The binder covered a mostly helical face of ClpS, the bacterial adapter protein of the ATP-dependent Clp protease, where methionine, leucine and tyrosine side chains lay among charged ones.

Target sequence: MSAQPWWRQYIGDVGEASRQSGDQVLERQEKKTKEPDQHQVVLLNDDYTTMEFVMDVLEHVFHKSPAEAYRIMLLVHTQGRGVCGVYTWEVAETKAAAVVAMAQQAGYPLRAVVEDV

Starting minibinder, 92 residues: GLDFSALRRKLSTPEIREALRELERVLSDPSASEEEKRRAAERLAALLMEVLEKDPSPEARVFLRIVREAAENPDEVGEYLAAVAFFLSLPQ

Folding the sequences together gives this model.
């Protein structure tokens, strides 16, 4: 039996597809190299980046609620990696670059990578 | 990485485990009233805050923020307390 804890119904799955809705025409024009939201951004654990900084990244770059950010941060800590969201290639690369830039400015080695889903 | 095991041990009291089981029972029961759910959540939050407010560690500080946000956002209390339950359910 997979672990489907009762509390999961109150927070979304990590890595659940999160398509930008609304203005699909503009999104398609910007996605000339890739088709759908098939790229996930993943934070990688390290021994130096603080919990508070990881929370800050998840809330401000990935727009997670504090509760969802905390859950993802715990997955990064316990499993070595945590999925922050699923996006088009261009958005995923932009968000990963933003994480790295924020981390470098703060003096942390936090890494974010883009992976095909 | 950060080590959460010390914090989980401090929070693994019989009272907190009982409050967590009660919350799990109430949230899994489709006939439970919203008031029952709120009382179970508030009991767990109160027990957690008693421990967390005395712990100066960075881990406790972040977790206390989550518990306090639950108390300040009643429309979202389920989301915050689900994150708490997730943390407490992690393997030691």
């Amino acid at each position: 039996m997979s672990a489907q804890p009762w509390w999961r119904q109150y927070i979304g799955d990590v890595g659940e597809a999160s398509r930008q809705s609304g203005d699909q025409v503009l999104e398609r024009q910007e996605k000339k190299t890739k088709e759908p939201d098939q790229h996930q951004v993943v934070l990688l654990n390290d021994d130096y980046t603080t919990m508070e900084f990881v929370m800050d990244v998840l809330e401000h770059v990935f727009h997670k609620s504090p509760a969802e950010a905390y859950r993802i941060m715990l997955l990064v800590h316990t499993q070595g990696r945590g999925v922050c969201g699923v996006y088009t290639w261009e958005v995923a690369e932009t968000k990963a670059a933003a994480v790295v830039a924020m981390a470098q400015q703060a003096g942390y080695p936090l890494r974010a990578v883009v992976e095909d889903v | 990485g950060l080590d959460f095991s010390a914090l989980r041990r401090k929070l693994s009291t019989p009272e907190i485990r009982e409050a967590l089981r009660e919350l799990e029972r109430v949230l899994s029961d489709p006939s439970a009233s919203e008031e029952e759910k709120r009382r179970a959540a508030e009991r767990l939050a109160a027990l957690l805050m008693e421990v967390l407010e005395k712990d100066p560690s960075p881990e406790a500080r972040v977790f206390l923020r989550i518990v306090r946000e639950a108390a300040e956002n009643p429309d979202e209390v389920g989301e915050y307390l689900a994150a708490v339950a997730f943390f407490l359910s992690l393997p030691q």

Every structure and binding verdict here was computed, not measured. Each trial made one change to the parent sequence, meaning the best design up to that point.

Trial 1 made the change F86V in binder helix 5, where the phenylalanine had rested against target W7, R71, L74 and L75. Predicted association was strongly disfavored relative to the parent sequence. No reliable pose emerged; a short, branched valine probably could not span the surface the ring had covered.

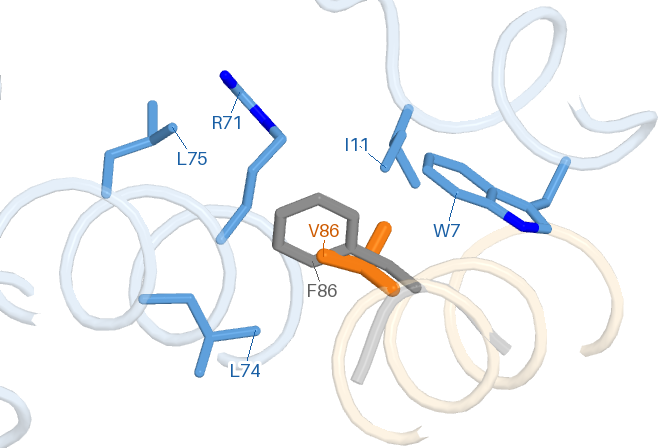
F86V, with the old side chain gray, the new one orange, and target W7, I11, R71, L74 and L75 blue. Only one of the repeated predictions is pictured each time, with dashes for its possible hydrogen bonds; the text counts only contacts that most of the models share.

Trial 2, F86A, cut the same ring back to a methyl group. This amounted to a large downgrade in predicted binding. The binder again could not be placed with confidence, consistent with a need for bulk here.

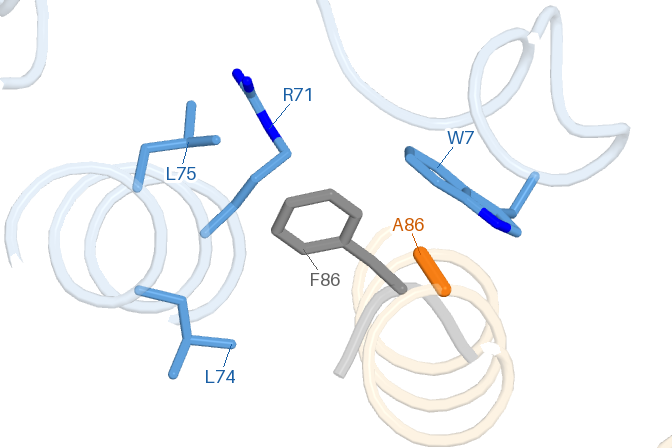
F86A laid onto the parent pose, with target W7, R71, L74 and L75.

Trial 3, A82L, enlarged a helix 5 alanine that had touched target W7 and Y10. Benchmarked against the parent sequence, the variant ranked far lower for predicted binding. It gave no trustworthy pose, perhaps because there was too little room for leucine.

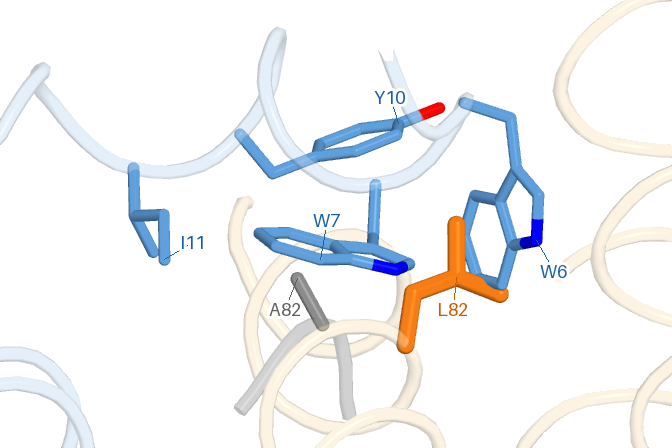
A82L laid onto the parent pose, with target W6, W7, Y10 and I11.

Trial 4 made L2P in the binder's opening loop, where leucine had lain against target M51 and formed a backbone hydrogen bond to target H77. Modelled association was strongly favored over the parent sequence, and the change was carried forward. Proline nestled against both M51 and H77. Its ring restricts the backbone and may have held the loop in a shape that suited them.

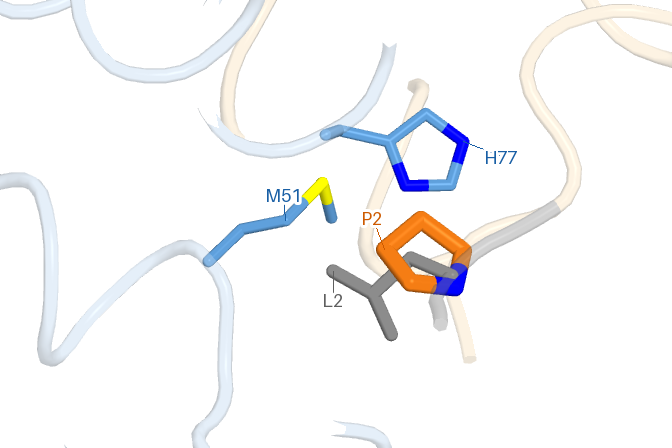
L2P beside target M51 and H77.

Trial 5, F87V, replaced a helix 5 ring that had leaned on target Y70 and L74. The change was a steep downgrade in computed binding. Valine still reached both, but binder A82, A83 and F86 lost contact with target Y10, R71 and I11, respectively. The ring may have helped seat the whole helix.

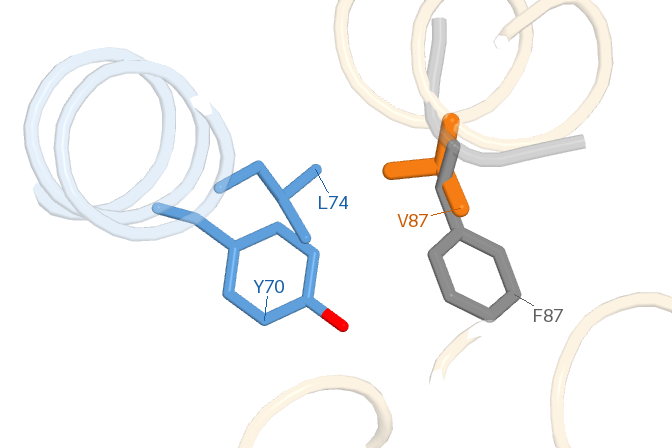
F87V beside target Y70 and L74.

Trial 6, F86E, put a charge where phenylalanine had met target W7, I11, R71, L74 and L75. The variant ranked below the parent sequence for predicted binding. Glutamate formed a salt bridge with R71, but the ring's packing was gone and binder A82 left target Y10. The charge pair probably repaid only part of the lost nonpolar contact.

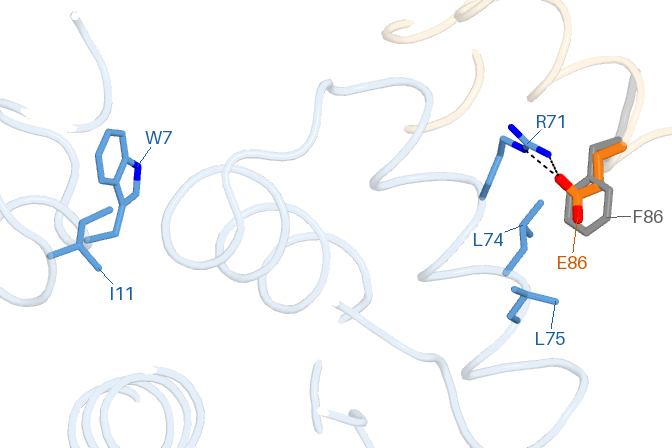
F86E among target W7, I11, R71, L74 and L75.

Trial 7, F4Y, added a hydroxyl to a helix 1 ring that had sat among target M51, M73, L74 and H77. For this binder, predicted association was heavily disfavored relative to the parent sequence. No dependable pose was found. The hydroxyl may have lacked space or a hydrogen-bond partner in that largely nonpolar patch.

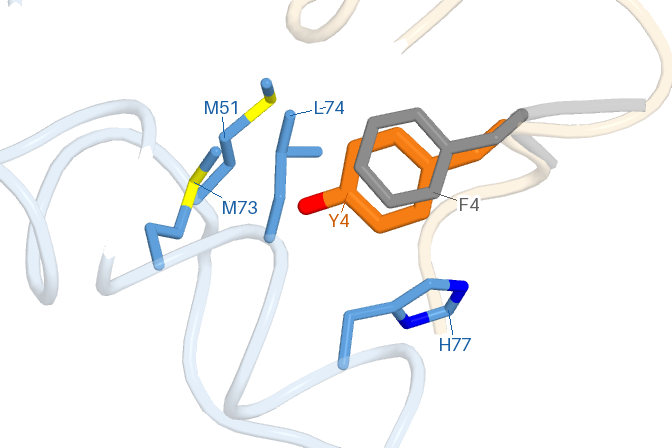
F4Y among target M51, M73, L74 and H77.

Trial 8, Y80V, shortened a helix 5 residue that had covered target P66 and A67. It counted as a large downgrade in modelled binding. Valine only grazed A67. Binder V62 and I66 gained contacts with target M55 and A67, while binder L27, E79 and A82 lost theirs with target W6, A67 and W7, suggesting that tyrosine had supported the surrounding packing.

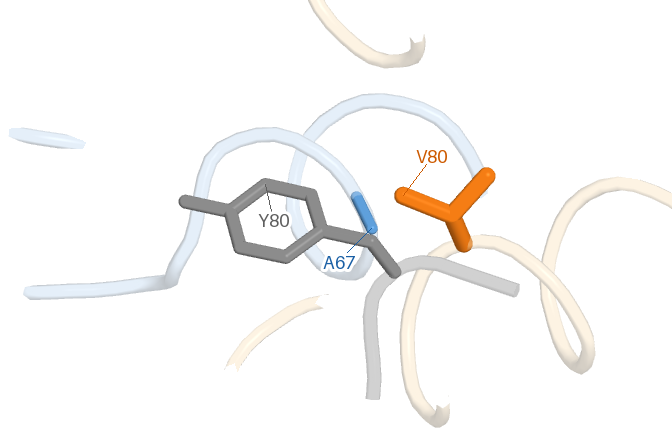
Y80V near target A67, with the parent laid onto the new pose.

Trial 9 made E79W in helix 5. The glutamate had hydrogen-bonded to target S65, touched A67, sat near the like-charged E68, and held R71 through a salt bridge and a backbone hydrogen bond. Against the parent sequence, the variant ranked far lower for predicted binding. Its placement was uncertain; bulky, uncharged tryptophan probably could not stand in for those polar interactions.

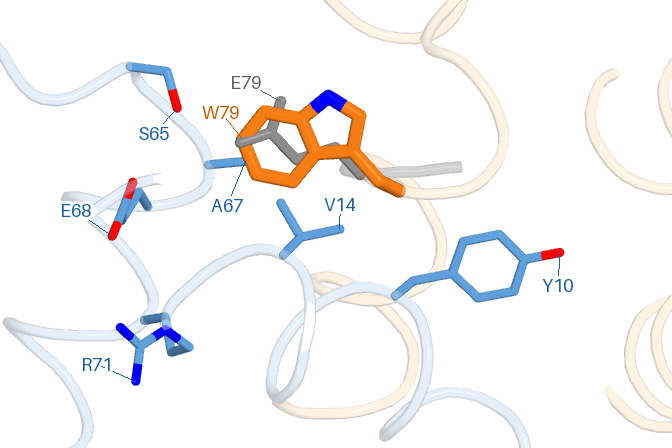
E79W with target Y10, V14, S65, A67, E68 and R71.

Trial 10, I66V, trimmed a helix 4 side chain that had pressed against target P66 and Y70. Predicted association was favored over the parent sequence, and the change was kept alongside L2P. Valine retained both contacts and added target A67, so the smaller group may have fitted more snugly. Elsewhere, binder E24 and L27 left target W6, binder E79 left A67, and binder E69 approached the like-charged target E59.

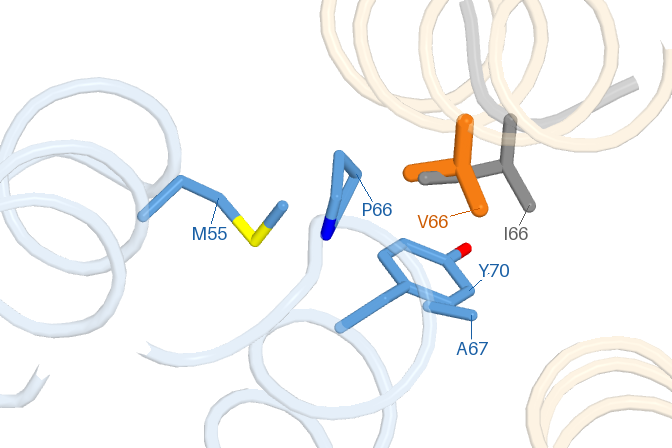
I66V with target M55, P66, A67 and Y70.

Trial 11, Y80D, replaced the helix 5 tyrosine, which by now only brushed target A67. This was a major downgrade in predicted binding. Aspartate made contact with A67, but the hydrogen bonds from binder P2 to target H77 and binder E79 to target S65 disappeared. As with Y80V, the tyrosine's value seemed to lie in supporting other contacts.

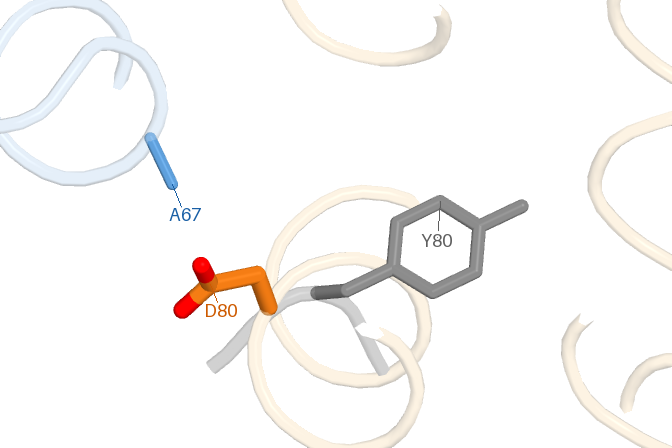
Y80D near target A67, with the parent laid onto the new pose.

Trial 12, F87A, removed the helix 5 ring from its place against target Y70 and L74. The variant ranked far below the parent sequence for computed binding. Alanine scarcely reached Y70, and the binder shifted, gaining contacts with target W6 and D56 but losing the P2 hydrogen bond to target H77 and the F4 contact with target M73. Like F87V, this suggested that the ring helped position the binder.

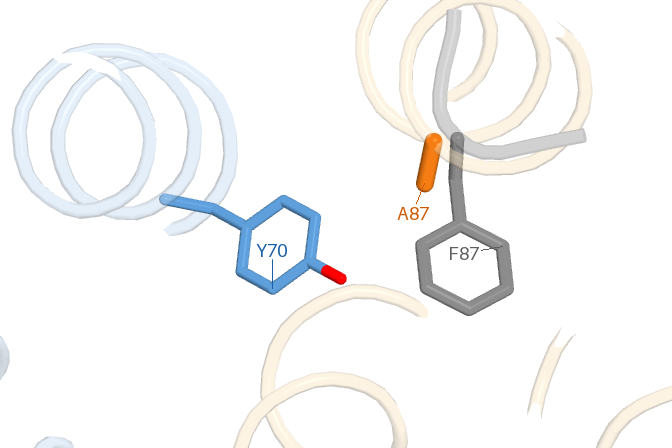
F87A near target Y70, with the parent laid onto the new pose.

Trial 13, G1Q, gave a side chain to the binder's first residue, which had made no lasting target contact. Predicted association was on par with the parent sequence, which was retained. Glutamine hydrogen-bonded to target D47 while binder P2 lost its backbone bond to target H77, possibly an even trade.

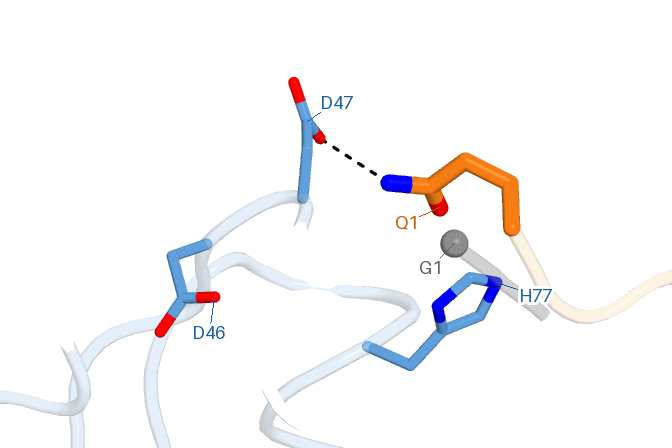
G1Q with target D46, D47 and H77.

Trial 14, E69G, removed a helix 4 side chain that had touched target P66 and lain near target E59. The change was a downgrade in modelled binding. Glycine hardly met P66, and binder V66 lost that contact too. Binder R65 gained a salt bridge to target D56, while the P2 bond to target H77 went. Lost packing and a more flexible helix probably outweighed any relief from charge repulsion.

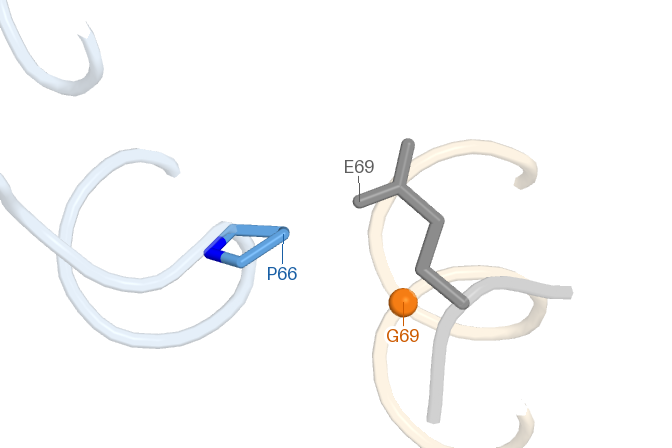
E69G near target P66, with the parent laid onto the new pose.

Trial 15, L90T, altered a residue in the binder's closing loop that had rested on target T78. Compared with the parent sequence, it ranked far lower for predicted binding. Threonine only skimmed T78 and the pose moved, so leucine's longer nonpolar reach may have secured this edge.

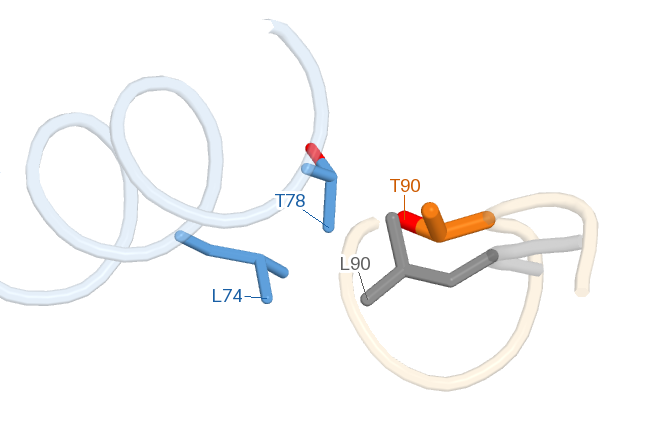
L90T near target L74 and T78, with the parent laid onto the new pose.

Trial 16, R65E, reversed the charge of a helix 4 residue that had formed a salt bridge with target E59. Computed association was strongly disfavored relative to the parent sequence. No convincing pose remained, plausibly because attraction had become repulsion.

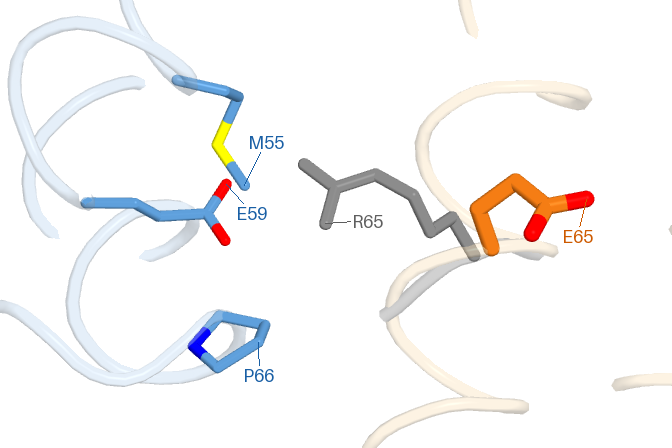
R65E laid onto the parent pose, with target M55, E59 and P66.

Trial 17, E76L, replaced a binder loop glutamate that had lightly touched target S65 and P66. It proved a large downgrade in predicted binding. Leucine found no consistent partner on the target, while binder L81 and L90 gained contacts with target W6 and L74. The contacts did not explain the drop.

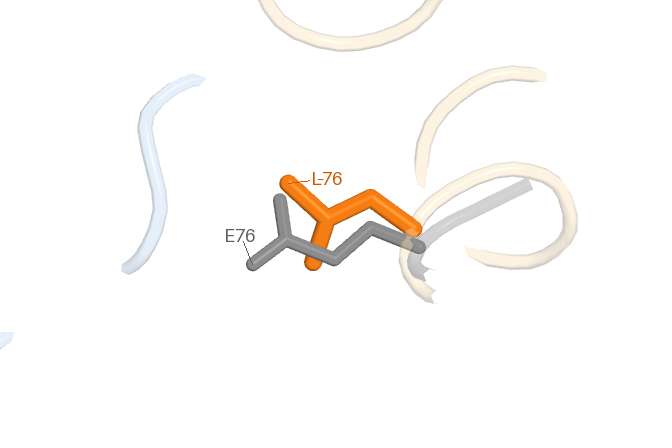
E76L, with the parent laid onto the new pose and no target residue close enough to draw.

The best design carried L2P and I66V. It ranked far above the start for predicted binding, and its interface was modelled with confidence.

Final sequence: GPDFSALRRKLSTPEIREALRELERVLSDPSASEEEKRRAAERLAALLMEVLEKDPSPEARVFLRVVREAAENPDEVGEYLAAVAFFLSLPQ

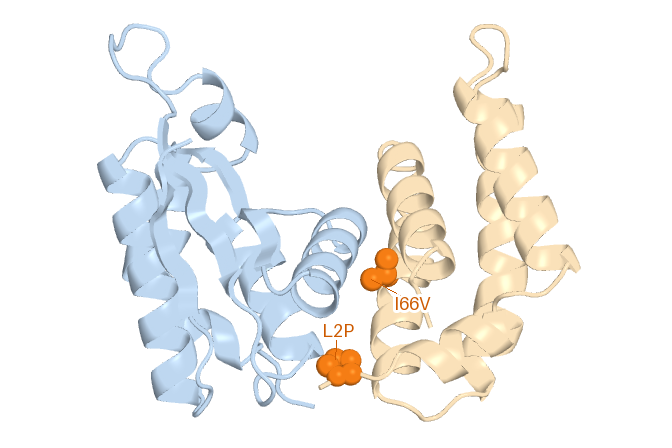
The final complex, with the target pale blue, the binder pale orange, and the L2P and I66V side chains as orange spheres.

The predictions favored a binder built around three phenylalanines: F4 against target M51, M73, L74 and H77; F86 against target R71, L74 and L75; and F87 against target Y70 and L74. Around them, they preferred a rigid proline at binder position 2, compact side chains at 66 and 82, and leucine at 90. The favored polar links ran from binder R65 to target E59 and from binder E79 to target S65. Binder E59, V62, F63 and A83 also lined the interface but were never varied.

The changes to avoid, by these predictions, were shrinking F86 or F87, putting an acid at 86 or 65, adding a hydroxyl to F4, placing bulky nonpolar groups at 79 or 82, and shortening E69 or L90. Binder Y80 and E76 were also best left alone, even though they made little direct contact with the target in the final design.